# Varying an antibody Fv against a bacterial histidine triad nucleotide-binding protein

Our target is a bacterial histidine triad nucleotide-binding protein: MSEITVFHKILAGEIPADKVYEDERCIVIRDIQPQAPVHLLCIPKEFIRDVSSISQETDPALLGHLLFVASQVARNEGIESSGYRLIFNCGEDSGQEVPYLHLHIIGGKKLPSLG

Our starting Fv, numbered sequentially along each chain, is: VH: QVQLVQSGAEVKKPGSSVKVSCKASGYTFSTSSISWVRQAPGQGLEYLGYILIRFDLTNYNDKFKGRVTITADKSTSTAYMELSSLRSEDTAVYYCARGINMREVGAMAVWGQGTMVTVSS VL: DVVMTQSPLSLPVTLGQPASISCRSSQSVDPNDPTNSLYWFQQRPGQSPRRLIYKISNRLSGVPDRFSGSGSGTDFTLKISRVEAEDVGVYYCMQATLDGWTFGQGTKLEIK

The two are predicted to dock like this:
Amino acid sequence: MSEITVFHKILAGEIPADKVYEDERCIVIRDIQPQAPVHLLCIPKEFIRDVSSISQETDPALLGHLLFVASQVARNEGIESSGYRLIFNCGEDSGQEVPYLHLHIIGGKKLPSLG
Amino acid sequence: QVQLVQSGAEVKKPGSSVKVSCKASGYTFSTSSISWVRQAPGQGLEYLGYILIRFDLTNYNDKFKGRVTITADKSTSTAYMELSSLRSEDTAVYYCARGINMREVGAMAVWGQGTMVTVSS
Amino acid sequence: DVVMTQSPLSLPVTLGQPASISCRSSQSVDPNDPTNSLYWFQQRPGQSPRRLIYKISNRLSGVPDRFSGSGSGTDFTLKISRVEAEDVGVYYCMQATLDGWTFGQGTKLEIK
Repeated sequence: MSEITVFHKILAGEIPADKVYEDERCIVIRDIQPQAPVHLLCIPKEFIRDVSSISQETDPALLGHLLFVASQVARNEGIESSGYRLIFNCGEDSGQEVPYLHLHIIGGKKLPSLG
Repeated sequence: QVQLVQSGAEVKKPGSSVKVSCKASGYTFSTSSISWVRQAPGQGLEYLGYILIRFDLTNYNDKFKGRVTITADKSTSTAYMELSSLRSEDTAVYYCARGINMREVGAMAVWGQGTMVTVSS
Repeated sequence: DVVMTQSPLSLPVTLGQPASISCRSSQSVDPNDPTNSLYWFQQRPGQSPRRLIYKISNRLSGVPDRFSGSGSGTDFTLKISRVEAEDVGVYYCMQATLDGWTFGQGTKLEIK
């Protein structure tokens, strides 16, 4: 029913988050329930529900910016050399729980096989 | 000093609408939500809804769906609650309250002084 | 939908004696989940409500230390170790979620 998500509240300043990066278009925060030694979330300040809702009206420069920021933050977290995975979950089968687009940045250990 | 100042008491006829204002001061208006709660004479607190001002997004109690509208004007730091199709059961004190902000240790949910709305023929 | 149930609804207490108010929620509260939290409010006669306790057990600045909150899961308690005359009023538990606020029915505390 409500379209308000935890990421809306974090961006509005009502819920604290451990921010490791912020600019005019996105933030990067540490996941509160990490699945790996480094587990970050890159979140655009402009609302996008999920990958399926991306359209011709969506600014493609924003999407490219999220990937760029993820690569820089992965370097700053020390997982550039060892490797990391970037994930957008979309839809029920992916396990997406928050309907606000966010890019997972996961590394710092050997990650399980895809699937 | 954080303050929420509400508009004055209203007397309304059944079937009409009322719009209560809530002017915020002492903080950056867009960094919090504003919630609306009412209290009928001698009764408990009843939640109406809230607005997350930065995103202009609202959530309403399903009991009032279709009758309540919550808005905000960032330029005047004022939130509004409008309740339509008034009934005698809507007679109550209406409060606005700043949303609970978890970033400020000990931060208070600041409440307005309340606005008495009386619905009678 | 969250349902909050308070008991007792009326609580007469002798000055200087302890008081205890229970609150049960239909939805569990994890103290580490910032999107779901449990609060206690006090409303003195003729006044707006004021927050006493946030995140189950944390007193706000200026709240006397005779007030304490406790509980976990779905069961929560507000205790007043020694009731004073100024404590007269109605006490509400409230659960805050992304869908808004849900109040208990209130407990009216009176000096007998």

Every structure and every change in binding here is predicted, not measured.

## Round 1: VH S33W, L52Q and M102E

These three mutations come out far behind the start in the prediction. Originally, VH Ser33 and Met102 hydrogen-bond to the target's Glu14, while VH Leu52 rests against target Ile4, His8 and Ala12. The variant cannot be placed reliably; tryptophan may crowd the serine's site, and glutamine may be too polar for the leucine's.

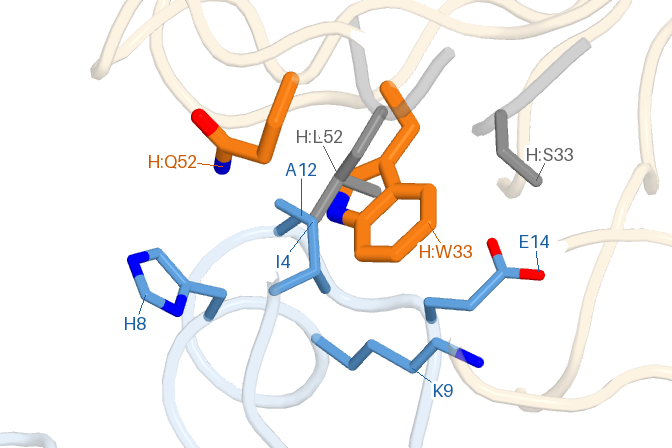
VH L52Q and S33W, with old side chains gray, new ones orange, and target residues, including His8 and Glu14, blue. The close-ups each come from a single predicted structure, whose polar contacts are dashed; a bond that most other predictions lack is treated as absent in the text.

## Round 2: VH S32Y, N101Y and M102N

The prediction puts this set far behind too. VH Ser32 and Asn101 only graze the target, whereas VH Met102, in CDR-H3, lies against its Pro16. Asparagine may give up that packing, but we have no trustworthy pose to check.

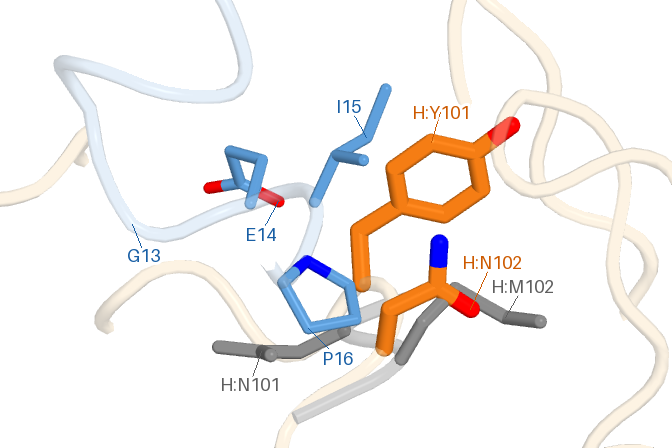
VH N101Y and M102N beside target Gly13 through Pro16.

## Round 3: VH S32Y, T58F and N101Y, VL D99L

Again the variant comes out far behind in the prediction. All four original residues just brush the target, around its Ser2, Ile4, Gly13 and Glu14. The new pose is uncertain, though a light contact need not mean there is room for an aromatic ring.

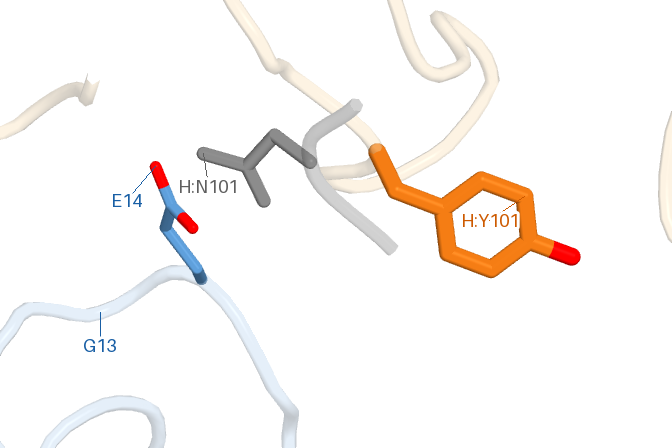
VH N101Y, overlaid on the earlier pose, near target Gly13 and Glu14.

## Round 4: VH S33N, L52T and L57H

This trio lands far behind in the prediction, without a dependable pose. The two CDR-H2 leucines cover the target's Ile4 and His8, and more polar replacements probably cover them poorly. Asparagine may also disturb the bond from VH Ser33 to target Glu14.

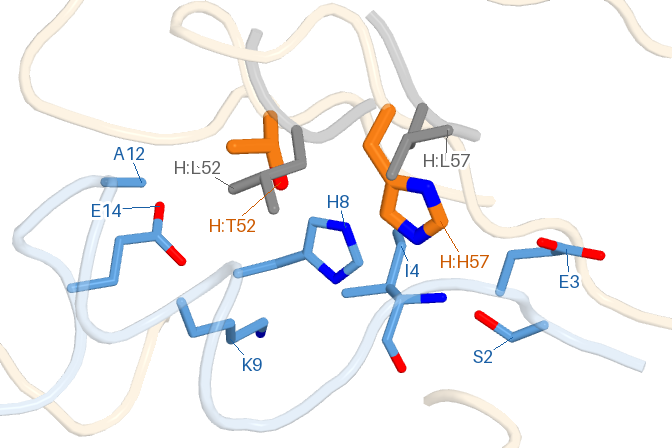
VH L52T and L57H, overlaid on the earlier pose, near target Ile4 and His8.

## Round 5: VH I100V and N101P, VL W101Y

This combination comes out far ahead in the prediction and becomes the baseline. Previously, these positions touched the target lightly at most. Now the pose shifts: VH Val100 makes a backbone hydrogen bond with target Gly13, and VH Pro101 packs against that glycine while its backbone bonds to target Lys19. VL Tyr101 hydrogen-bonds to the target's Lys9 and Glu14.

Elsewhere, VH Ser33 gains bonds to target Ala12, while some packing on target Leu11 and Pro16 disappears. Proline plausibly stiffens CDR-H3, and tyrosine's hydroxyl can both donate and accept, but we cannot separate their contributions.

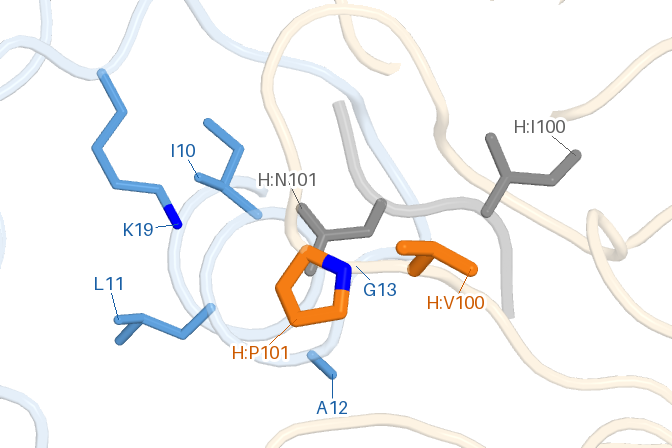
VH N101P and I100V near target Gly13 and Lys19, with the old binder overlaid on the new pose.

## Round 6: VH S33R and P101A, VL T35F

In the prediction, these mutations fall far behind the new baseline. VH Ser33 bonds to target Ala12 and Glu14, and VL Thr35 touches target Val6 and Ile15. No reliable pose emerges; both sites may be too tight for large residues, and losing proline may loosen CDR-H3.

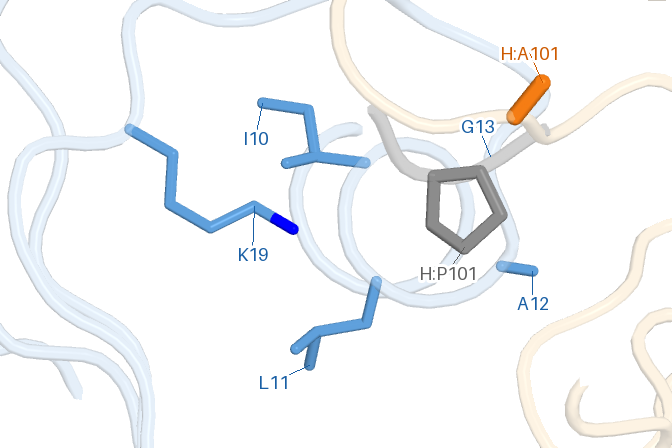
VH P101A, overlaid on the earlier pose, near target Gly13 and Lys19.

## Round 7: VH R54Q, VL T35S and S37L

Here the variant comes out ahead in the prediction, and we carry all three forward. VH Arg54 sat near the target's Lys45, positive against positive; glutamine removes that likely repulsion and bonds to the lysine's backbone. In CDR-L1, VL Ser35 keeps target Val6 but releases Ile15. VL Leu37 covers target Ile15 and Pro16, a hydrophobic contact its predecessor lacked.

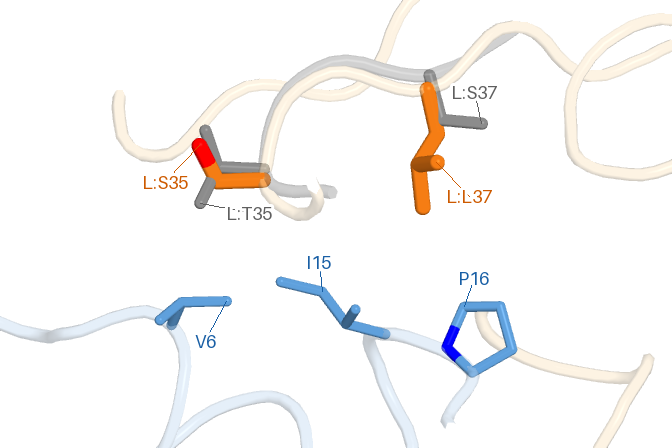
VL T35S and S37L beside target Val6, Ile15 and Pro16.

## Round 8: VH Y50F and L52M, VL L37D

The prediction leaves this set far behind. VH Phe50 and Met52 retain their predecessors' packing, but VL Asp37 loses hold of target Ile15 and Pro16, and two VH hydrogen bonds vanish elsewhere. Putting a charge against that nonpolar patch is the likeliest problem, although it is not tested alone.

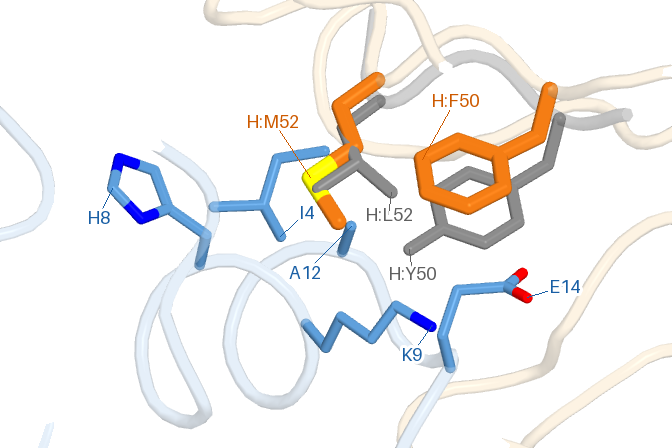
VH L52M and Y50F beside target Ile4, His8, Lys9 and Ala12.

## Round 9: VH R98K, M102F and G106Y, VL Y101L

These four finish far behind in the prediction. The original CDR-H3 residues only skim the target, but VL Tyr101 bonds to its Lys9 and Glu14, which leucine's side chain cannot do. With the pose unresolved, crowding from the new rings is also possible.

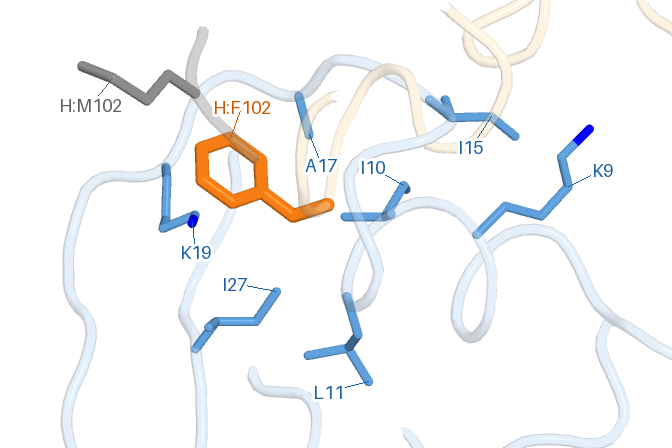
VH M102F, overlaid on the earlier pose, near target Ile15, Ala17 and Lys19.

## Round 10: VH S32M, S35N and P101Y

This variant also comes out far behind in the prediction. VH Ser32 hardly meets the target, but VH Ser35 bonds to its Glu14 and VH Pro101 fits against its Gly13. Larger residues may disrupt both contacts, though the model offers no firm placement.

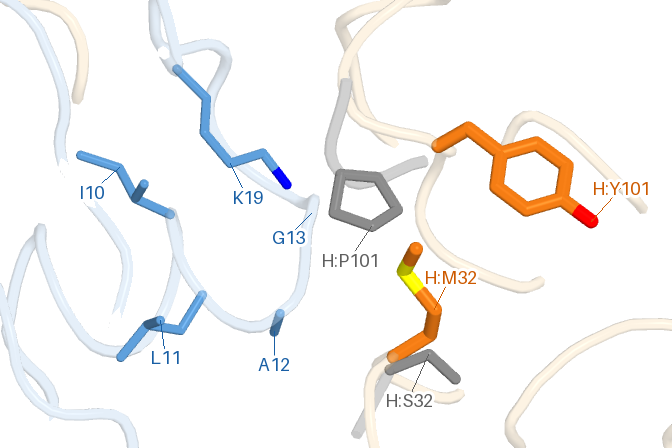
VH P101Y and S32M beside target Ala12, Gly13 and Lys19.

## Round 11: VH S33K and Y50T, VL L98A and Y101G

Together these drop far behind in the prediction, and the pose is doubtful. Three mutations shrink side chains that cover the target's Ile4, Thr5 and Lys9. Lysine at VH 33 might seem a natural partner for target Glu14, but it probably cannot reproduce serine's close hydrogen bonds.

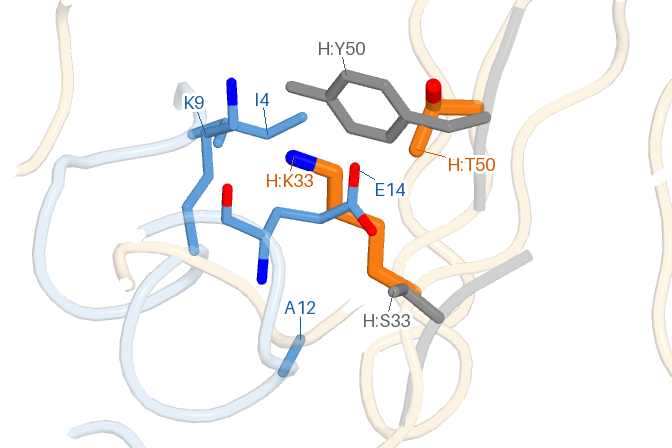
VH S33K and Y50T, overlaid on the earlier pose, near target Ile4, Lys9 and Glu14.

## Round 12: VH S33R, VL P34A, S35N and Y39W

The prediction ranks this group far behind. In the baseline, VL Pro34 and Ser35 sit against target Val6, and VL Tyr39 bonds to the backbone of target Glu14. With VH Ser33 also replaced, that glutamate may lose partners on both chains, though no credible pose confirms it.

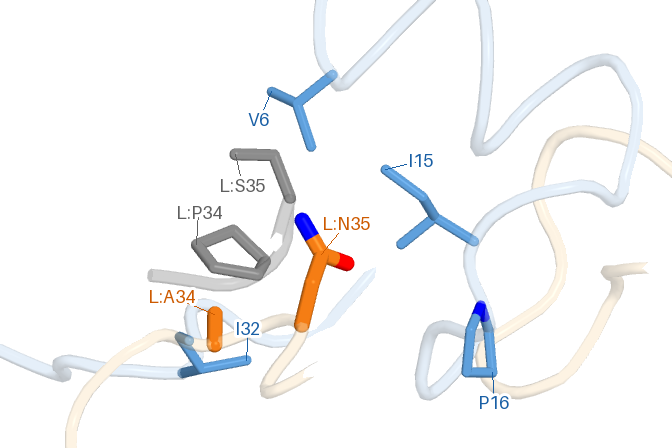
VL S35N and P34A, overlaid on the earlier pose, near target Val6 and Ile32.

## Round 13: VH G99A and P101E, VL V29I

This time the variant comes out behind in the prediction. VH Ala99 packs against target Gly13 and Glu14 but lacks glycine's backbone bond to the latter. VH Glu101 keeps neither of proline's contacts, and VL 29 stays disengaged. The new packing apparently cannot repay those losses.

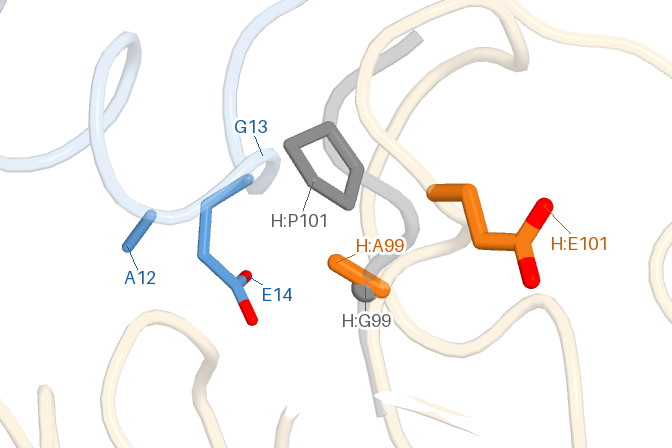
VH P101E and G99A near target Gly13 and Glu14, with the old binder overlaid on the new pose.

## Round 14: VH M102D, R103K and V105G, VL Y54I

These mutations move ahead in the prediction and join the baseline. VH Met102 was only grazing the target; now VH Asp102 and Lys103 both make backbone bonds with its Ala17. The lysine still packs against target Asp18, though arginine's salt bridge is gone. VH Gly105 still brushes target Pro16, and VL Ile54, in the framework, packs there as tyrosine did. Better backbone pairing may explain the gain.

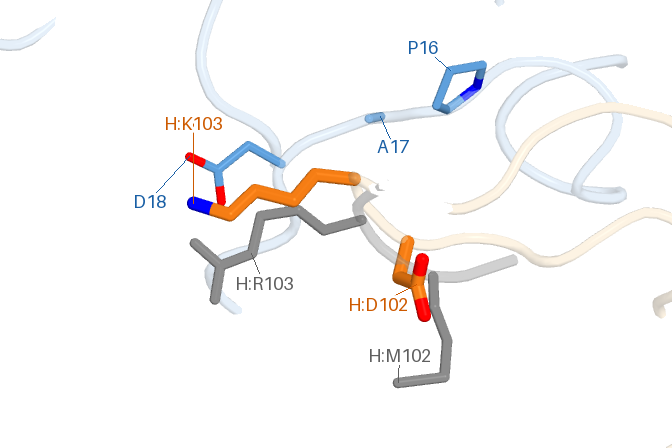
VH R103K and M102D beside target Pro16, Ala17 and Asp18.

## Round 15: VH L52A, VL P31G, I54D and Y101Q

This set comes out far behind the baseline in the prediction. VH Ala52 loses leucine's reach to target Ile4, His8 and Lys9. VL Asp54 scarcely meets target Pro16, and VL Gly31 loses a faint touch on target Ile32. VL Gln101 still bonds to target Glu14, but no longer to Lys9. Lost hydrophobic packing probably contributes.

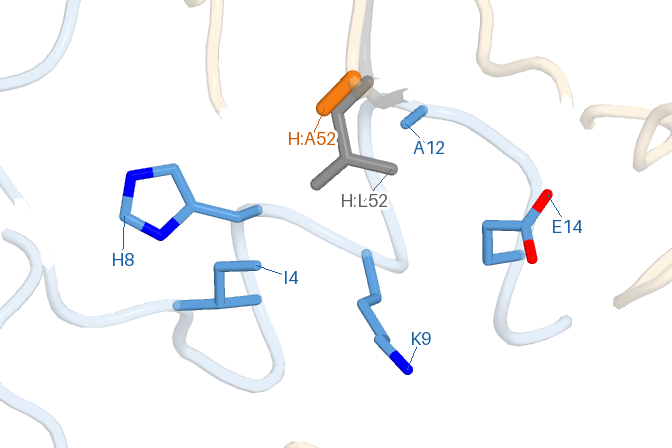
VH L52A beside target Ile4, His8, Lys9 and Ala12.

## What this target wants

Our best design is that of round 14, far ahead of the start in the prediction. It carries VH R54Q, I100V, N101P, M102D, R103K and V105G, with VL T35S, S37L, Y54I and W101Y.

Its sequence is: VH: QVQLVQSGAEVKKPGSSVKVSCKASGYTFSTSSISWVRQAPGQGLEYLGYILIQFDLTNYNDKFKGRVTITADKSTSTAYMELSSLRSEDTAVYYCARGVPDKEGGAMAVWGQGTMVTVSS VL: DVVMTQSPLSLPVTLGQPASISCRSSQSVDPNDPSNLLYWFQQRPGQSPRRLIIKISNRLSGVPDRFSGSGSGTDFTLKISRVEAEDVGVYYCMQATLDGYTFGQGTKLEIK

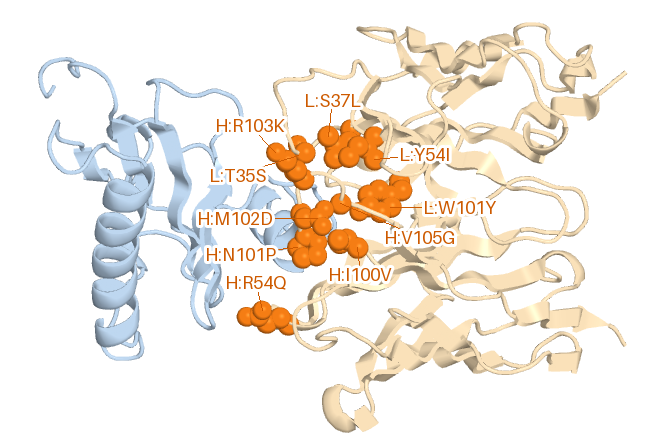
The final complex, with the target pale blue, the binder pale orange and mutated side chains as orange spheres.

Because mutations come in groups, our lessons for single positions are inferences. Around the target's Glu14, the predictions favor neutral hydrogen-bonding partners: small serines at VH 33 and 35, and tyrosine at VL 101, which also reaches target Lys9. Along target Gly13 to Lys19, they favor a CDR-H3 that bonds through its backbone, with VH Gly99 and Pro101 in place.

They also favor substantial hydrophobic side chains: VH Tyr50, Leu52, Phe55 and Leu57 over the target's Ile4 and adjoining helix, and VL Leu37 and Ile54 around its Pro16. Beside target Lys45, neutral VH Gln54 appears preferable to arginine.

The predictions argue against enlarging VH Ser33, replacing VH Pro101 or VL Tyr101, making VH Leu52 small or polar, and putting acidic side chains at VL 37 or 54.